# Fitting a nanobody to an LpdD-like protein

This site posed a problem of mixed chemistry. On the target, an LpdD-like chaperone-like domain-containing protein from Bacillota, helices presented hydrophobic leucine, valine and methionine side chains beside lysine, arginine and glutamate. A binder had to cover the nonpolar surface while accommodating the charges around it. All structures and binding outcomes here were computational predictions, and none was measured in an assay.

Target sequence: METQFSRQEGEMPYRVSISAVPIGNDLVVMVCGGEKPHVGAVAVSIHRPSLKNPELTSATTSVFTLVGHKEDELAKVMAQKIASTLRKNVILTAGIHIDDISDEGIKIIETNCRILLESLISHYLNE

Starting nanobody: QVQLVESGGGLVQPGRSLRLSCAASGYSIWLYQMAWYRQAPGKQRELVASINTDDDTYYADSVKGRFTISRDNGKNTVYLQMNSLKPEDTAVYYCNVPSKNYWGQGTQVTVSS

Predicted starting complex, target first:
Amino acid sequence: METQFSRQEGEMPYRVSISAVPIGNDLVVMVCGGEKPHVGAVAVSIHRPSLKNPELTSATTSVFTLVGHKEDELAKVMAQKIASTLRKNVILTAGIHIDDISDEGIKIIETNCRILLESLISHYLNE
Amino acid sequence: QVQLVESGGGLVQPGRSLRLSCAASGYSIWLYQMAWYRQAPGKQRELVASINTDDDTYYADSVKGRFTISRDNGKNTVYLQMNSLKPEDTAVYYCNVPSKNYWGQGTQVTVSS
């Protein structure tokens, strides 16, 4: 039985939190942060053998956007990488909001998300 | 403000190698497909190579086996390793984010005796 994962990265207002709950071999993942956390996008990623090299794992990902934010790209890429790397089906929510965020602020958020993604993957690879 | 800055072009003899770099600022490349295009004088701009967020790569037939696209997400930089260069590879090479239609200024590669 795999354990839950929970981590934070960054400082306010750019702090991001990630939580993952195993359900059998599947993962439910929640990414939230900023000043007004919410759910802006939901991604579902289903692992499968890679079409280029069937010995490797890939995934097929669908995204549903709930809010006019750009979390759809973030949700899509994070869910895809988790599912393909860990050979797990993933449901991932993402919701990060900062009023009047600058381009540099967006990059900070994205960097924090990348670090958390790498930590989550490392955690489950070592279990 | 998004910028893509290509570097590494130059004048080289046929059969030699060059490595192009594309440094991105203002956005994070790990979230996007990245591509290299080239344009020779009087010709249309053509796709040379691309790399998606899963690091799956694509190469145009004219460069397959000679060119390698890669990325370093930590340095926010995309590379094009160009081996066994031919005069036909002479062009301005552009870095591009296809989904956002972001383009760099280009770097000249000239392959000549």

Residues are numbered sequentially along each chain, not by an antibody scheme. Each round mutated the baseline, the best design up to that point, and was compared with it.

## CDR1 and CDR2 against the helices

In round 1, L31W and D54K, engineered into the starting design, greatly loosened predicted binding. The binder's Leu31, in CDR1, had rested against target Leu74, Val77 and Glu110, while its Asp54, in CDR2, had hydrogen-bonded to target Gln80. The variant could not be placed reliably. Crowding by tryptophan or repulsion between lysine and target Lys81 could have been responsible.

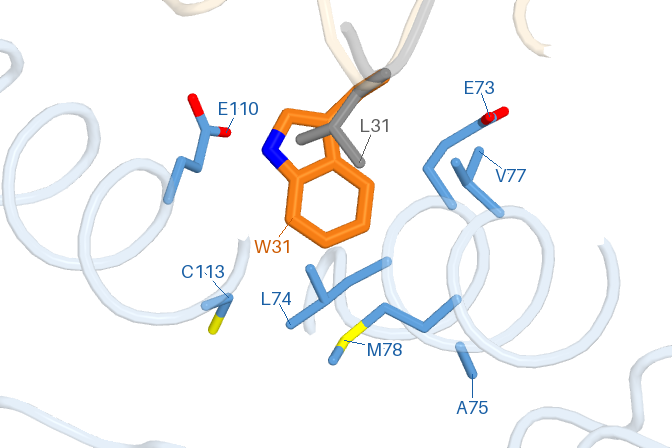
L31W laid onto the earlier pose near target Leu74, Val77 and Glu110, with the old side chain gray, the new one orange and target residues blue. Dashes in these pictures mark polar contacts in a single prediction; only those that persist from model to model count as bonds in the text.

In round 2, L31I with D54H appeared to compromise predicted binding, and the pose was again uncertain. Isoleucine kept leucine's size but branched nearer the backbone, and histidine replaced a carboxylate with a ring. Either might have disturbed the fit.

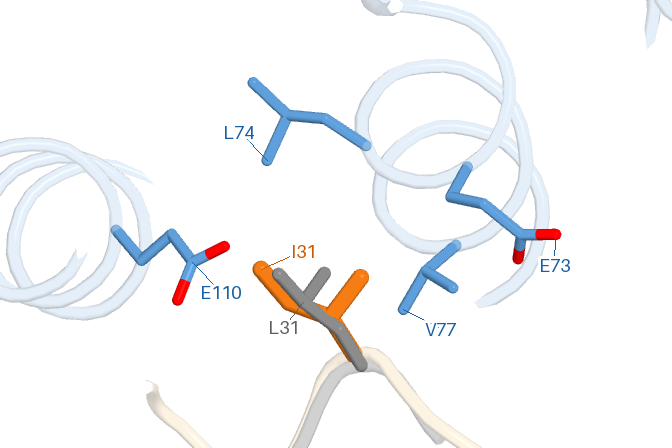
L31I beside target Leu74, Val77 and Glu110.

With W30E in round 3, affinity was expected to fall sharply. The binder's Trp30, in CDR1, had lain against target Leu74, Val77, Met78, Cys113 and Arg114 and hydrogen-bonded to the backbone of Glu110. No dependable pose remained, probably because a small, charged side chain could not cover that largely nonpolar surface.

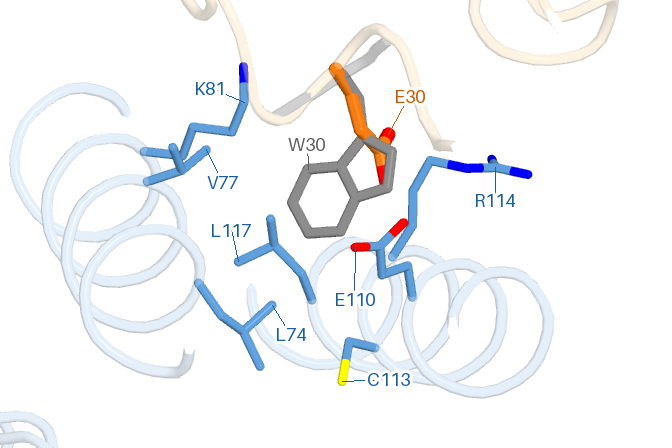
W30E laid onto the earlier pose among target Leu74, Val77, Cys113 and Arg114.

Round 4 introduced S28G and L31N, which loosened modelled binding severely and left the pose unresolved. The binder's Ser28, in CDR1, had hydrogen-bonded to target Glu110 through both side chain and backbone. Glycine removed its hydroxyl, while asparagine made binder position 31 polar, so there were two plausible causes.

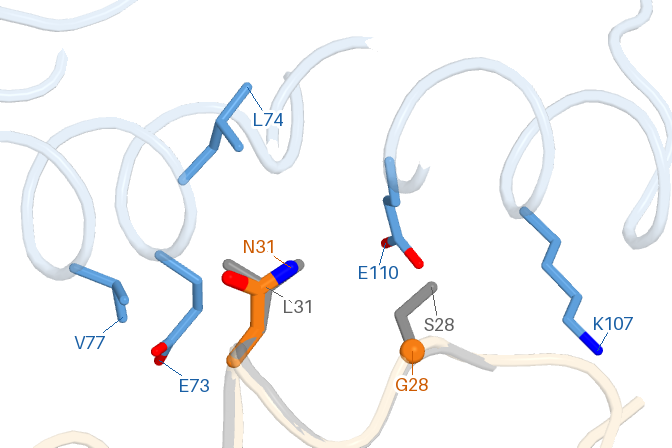
S28G and L31N laid onto the earlier pose near target Leu74, Val77 and Glu110.

In round 5, L31G with T53G appeared to weaken predicted binding greatly. The binder's Thr53, in CDR2, had touched target Val77 and made a backbone hydrogen bond to Lys81. No trustworthy pose emerged, perhaps because the glycines uncovered Val77 and made both loops more flexible. The starting design remained the baseline.

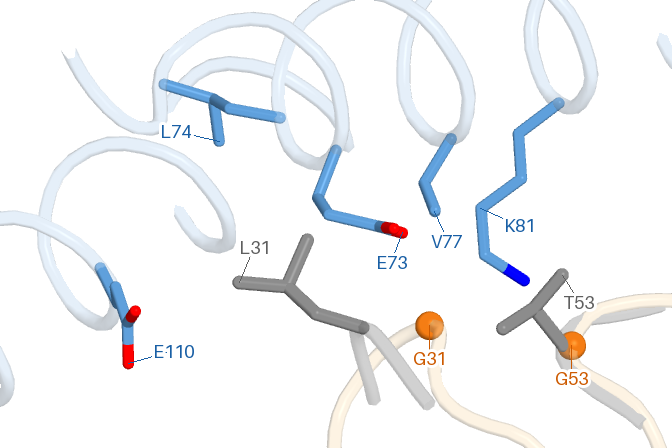
L31G and T53G laid onto the earlier pose around target Val77 and Lys81.

## The Glu110 helix and the CDR2 edge

Given Y27R in round 6, affinity was expected to increase. The binder's Tyr27, in CDR1, had only grazed target Glu110, whereas arginine lay against Ile106, presumably using its long aliphatic stem. The binder's Ser28 traded its side-chain bond to Glu110 for bonds to target Thr111 and the Lys107 backbone, and its Thr57 lost a backbone bond to target Lys52. Positive charge near Glu110 may also have helped. This variant became the baseline.

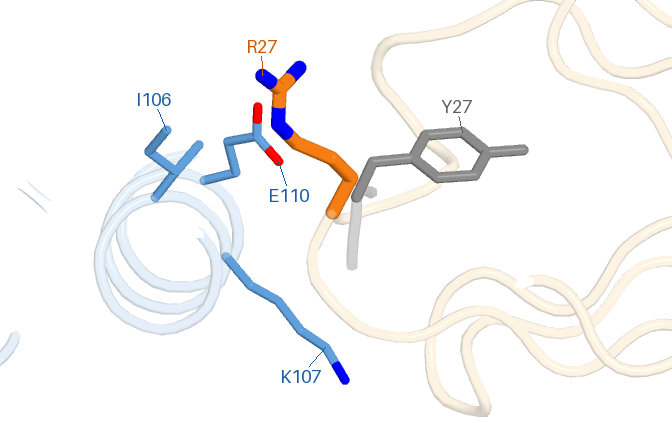
Y27R beside target Ile106, Lys107 and Glu110.

Engineered into that baseline in round 7, S28E and T53V greatly loosened predicted binding. Both removed hydroxyls, including the serine group bonded to target Thr111. With no credible pose to inspect, neither mutation could be singled out, and both were dropped.

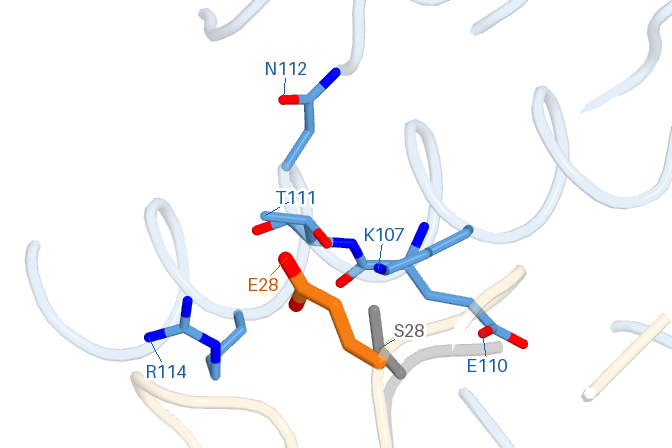
S28E laid onto the earlier pose near target Lys107, Glu110, Thr111 and Arg114.

In round 8, T53V with D54I appeared to boost predicted binding. The binder's Val53 kept threonine's contacts with target Val77 and Lys81. Its Ile54 gave up aspartate's hydrogen bond to target Gln80 but nestled against Ser58, Gln80, Lys81 and Ser84. Elsewhere, binder Thr57 regained its bond to target Lys52, and binder Ser28 switched back to Glu110. Broader packing at position 54 was a plausible explanation, although it was not tested alone. Both mutations were carried forward.

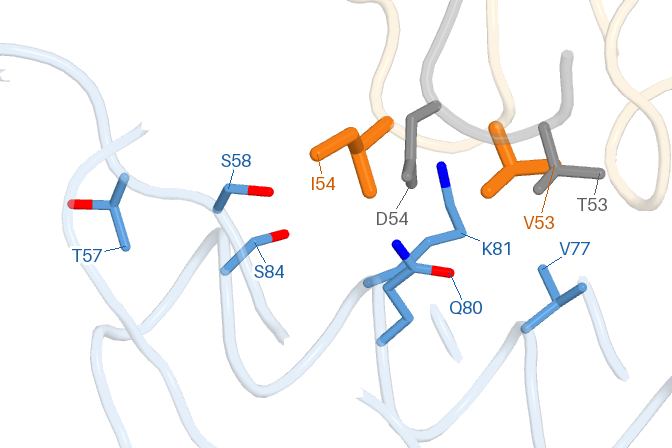
T53V and D54I against target Ser58, Val77, Gln80, Lys81 and Ser84.

With S28E and K100N in round 9, computed affinity rose. Where serine had engaged target Glu110, the binder's Glu28 formed salt bridges with Lys107 and Arg114 and hydrogen-bonded to Thr111, keeping the backbone bond to Glu110. In CDR3, the binder's Lys100 had paired with target Glu73, but Asn100 found no lasting partner. The new bridges may have outweighed that loss. Yet S28E had fared badly in round 7, without Ile54 and Asn100, so its value seemed to depend on context. Both mutations joined the baseline.

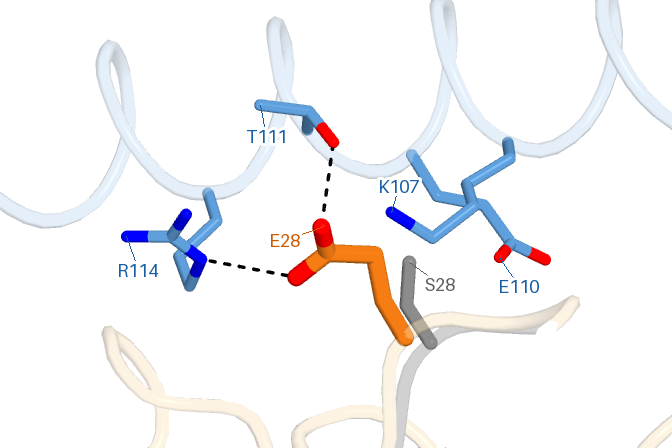
S28E among target Lys107, Glu110, Thr111 and Arg114.

## The hydrophobic patch around Val77

Introduced alone in round 10, L31Y loosened predicted binding. The binder's Tyr31 kept leucine's contacts with target Leu74 and Val77, exchanged Glu110 for Glu73, and hydrogen-bonded to the Leu74 backbone. However, binder Trp30 lost target Leu74, and binder Glu28 lost its bridge to target Lys107. The larger ring seemed to gain contacts at its neighbors' expense.

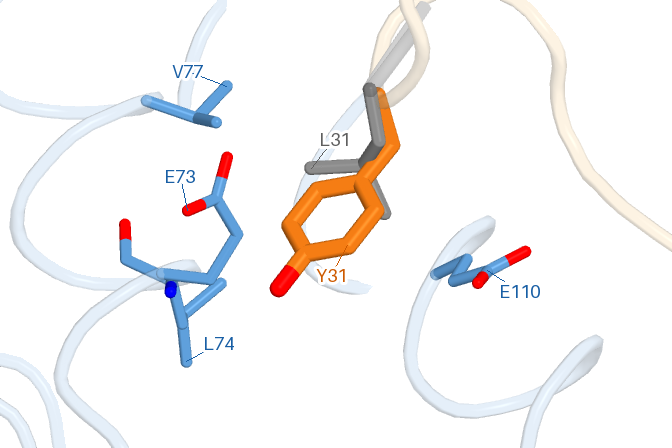
L31Y beside target Glu73, Leu74, Val77 and Glu110.

In round 11, W30K appeared to compromise predicted binding severely, leaving no reliable pose. By then the binder's Trp30 also reached target Leu117. Lysine probably lacked the breadth to cover this patch, and it brought positive charge close to target Lys81 and Arg114.

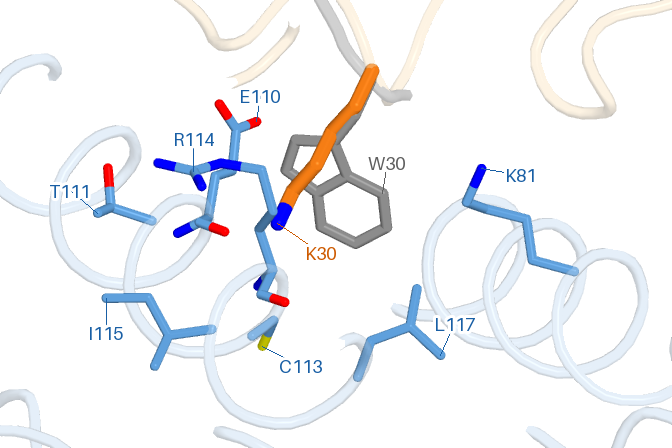
W30K laid onto the earlier pose near target Lys81, Cys113, Arg114 and Leu117.

Given R27N and W30I in round 12, affinity was expected to drop steeply, and the binder could not be positioned with confidence. Asparagine could not reproduce the salt bridge that binder Arg27 now made with target Glu110. Isoleucine was hydrophobic but lacked tryptophan's flat ring and hydrogen-bond donor. Either loss could have mattered.

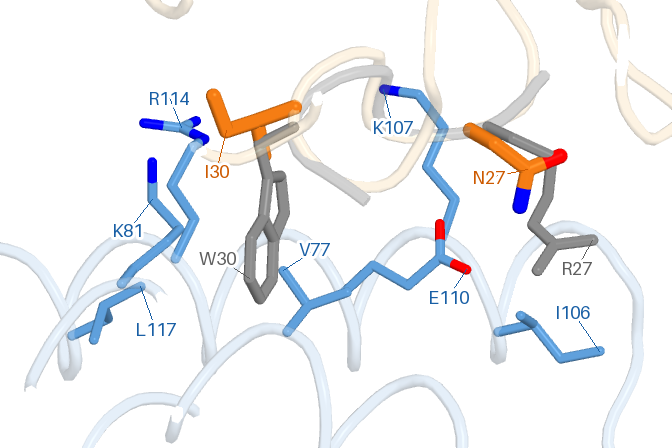
R27N and W30I laid onto the earlier pose near target Val77, Ile106, Glu110 and Arg114.

Engineered into the baseline in round 13, W30Y greatly loosened modelled binding. The binder's Tyr30 still touched target Arg114 and Leu117 and picked up Lys81, but lost Leu74, Val77, Met78, Cys113 and the bond to the Glu110 backbone. Binder Leu31 also lost target Leu74. Aromatic character alone seemed insufficient, pointing to the indole's particular shape and NH group.

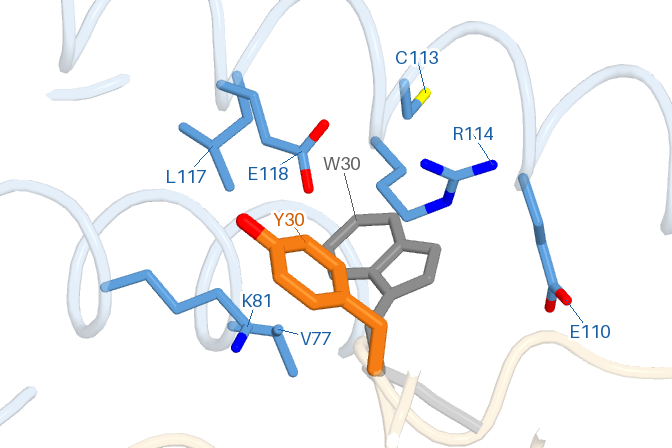
W30Y among target Val77, Lys81, Arg114 and Leu117.

In round 14, R27M with W30G appeared to weaken predicted binding drastically, and the pose was indeterminate. Methionine offered a long side chain but no charge for target Glu110, while glycine removed the indole entirely. Earlier substitutions at binder position 30 made the missing ring the likelier cause.

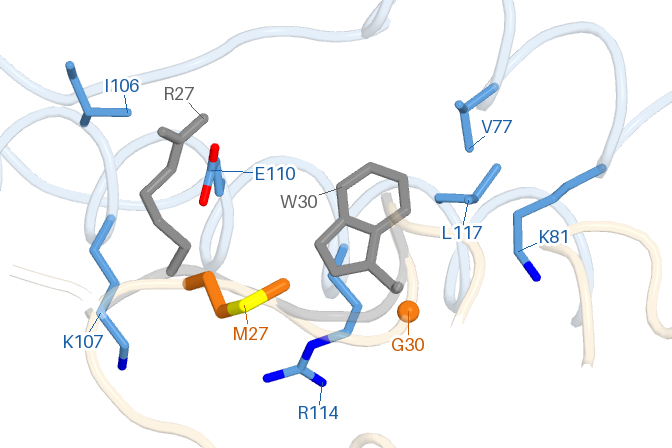
R27M and W30G laid onto the earlier pose near target Val77, Ile106, Glu110 and Leu117.

## The rim of the site

With G26Y in round 15, predicted affinity stayed about the same. Like glycine, tyrosine at this CDR1 position only brushed target Asp103 and Lys107. The added ring apparently found little to engage, and it was not retained.

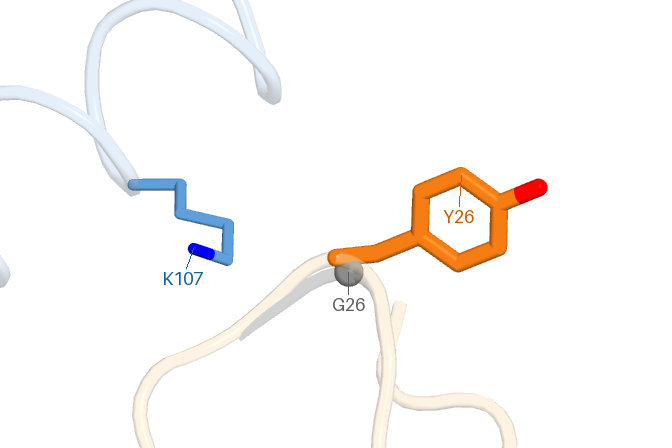
G26Y near target Lys107.

Added in round 16, E28D and I54L loosened predicted binding. The binder's shorter Asp28 kept the salt bridge to target Arg114 and the bond to Thr111, but no longer bridged to Lys107. Its Leu54 still touched target Gln80 and Lys81 but missed Ser58 and Ser84. Both conservative changes shed contacts, suggesting that reach and branching mattered.

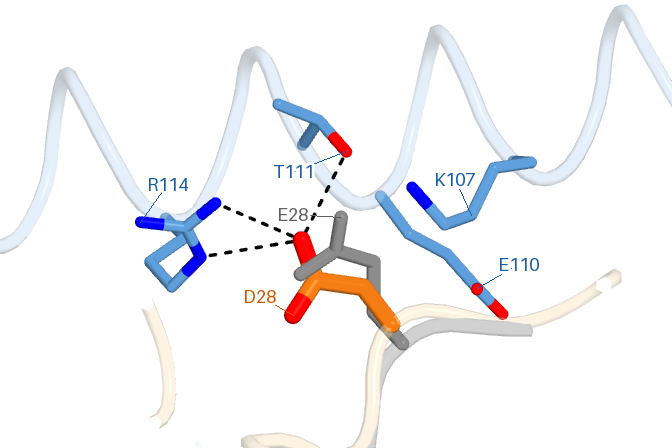
E28D beside target Lys107, Glu110, Thr111 and Arg114.

In round 17, I54H with T57Q appeared to compromise predicted binding heavily. The binder's His54 hydrogen-bonded to target Gln80 and touched Lys76, but abandoned Ser58, Lys81 and Ser84. Its Gln57 lost threonine's backbone bond to target Lys52, and its Arg27 switched from target Glu110 to Asp103. The new polar contacts apparently did not repay these losses.

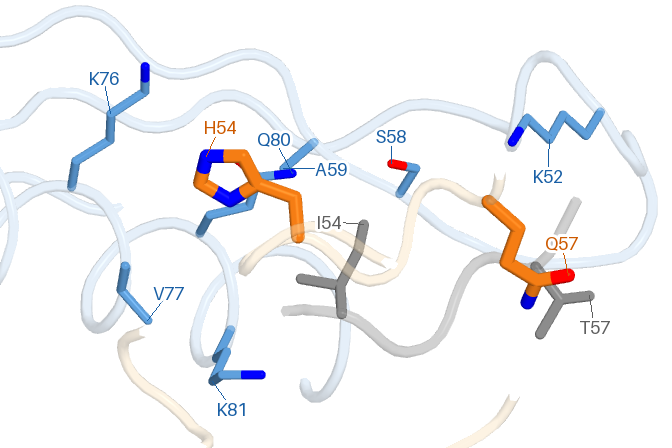
I54H and T57Q near target Lys52, Lys76, Gln80 and Lys81.

Given E28D and L31F in round 18, affinity was expected to decrease. The binder's Asp28 retained only the bridge to target Arg114. Its Phe31 left target Val77 and reached Cys113 and Arg114, while its Trp30 lost target Leu74 and its Arg27 again moved from Glu110 to Asp103. As with Tyr31, a ring may have displaced Trp30, though the shorter acid could also have contributed.

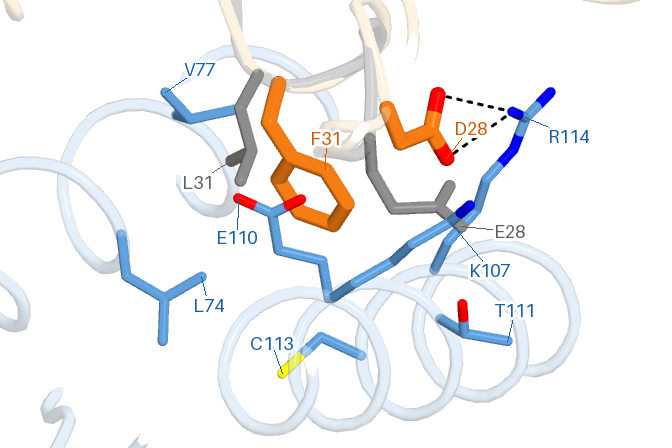
E28D and L31F among target Leu74, Glu110, Cys113 and Arg114.

Engineered into the baseline in round 19, W30Q and D56L greatly loosened predicted binding and gave no dependable pose. The binder's Asp56, in CDR2, had scarcely reached target Ser58. Glutamine could donate a hydrogen bond but could not match tryptophan's nonpolar surface, making W30Q the more probable cause.

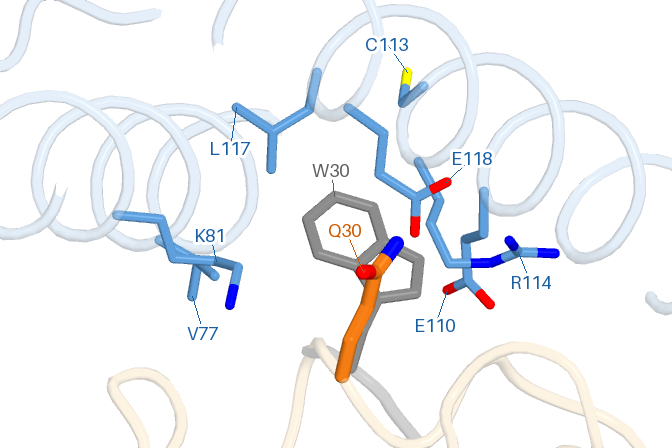
W30Q laid onto the earlier pose near target Val77, Glu110, Cys113 and Arg114.

## The assembled interface

The best design was that of round 9, carrying Y27R, S28E, T53V, D54I and K100N. It was predicted to bind far better than the starting nanobody, with a confidently modelled interface.

Final nanobody: QVQLVESGGGLVQPGRSLRLSCAASGREIWLYQMAWYRQAPGKQRELVASINVIDDTYYADSVKGRFTISRDNGKNTVYLQMNSLKPEDTAVYYCNVPSNNYWGQGTQVTVSS

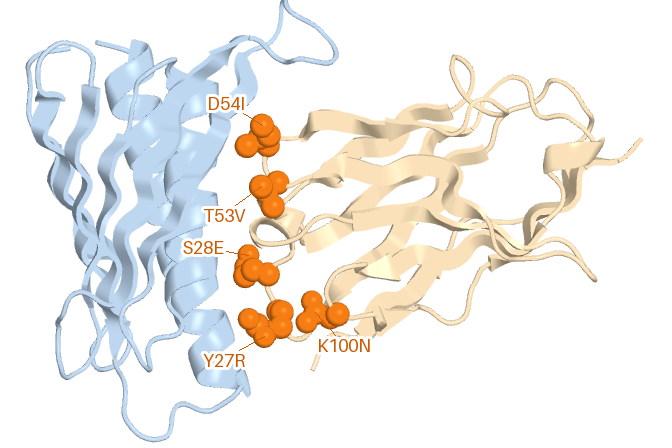
The whole final complex, with the target pale blue, the binder pale orange and side chains that differ from the start as orange spheres.

## What this target wants

The predictions favored tryptophan at binder position 30, spanning target Leu74, Val77, Met78, Cys113, Arg114 and Leu117 and bonding to the Glu110 backbone. Every variant replacing it fared far worse. Beside it, they favored leucine at 31, although only tyrosine was tested there alone.

Along the charged helix, they favored complementary side chains with enough reach: binder Arg27 for target Ile106 and Glu110, and, depending on context, binder Glu28 for target Lys107, Thr111 and Arg114. In CDR2, they favored valine at 53 together with isoleucine at 54, covering target Val77 and the surface around Gln80, with Thr57 retained for its backbone bond to target Lys52.

The changes to avoid, on these predictions, were any replacement of Trp30, aromatic rings at 31 and, less certainly because they always came with other mutations, a shorter acid at 28 or histidine, lysine or leucine at 54.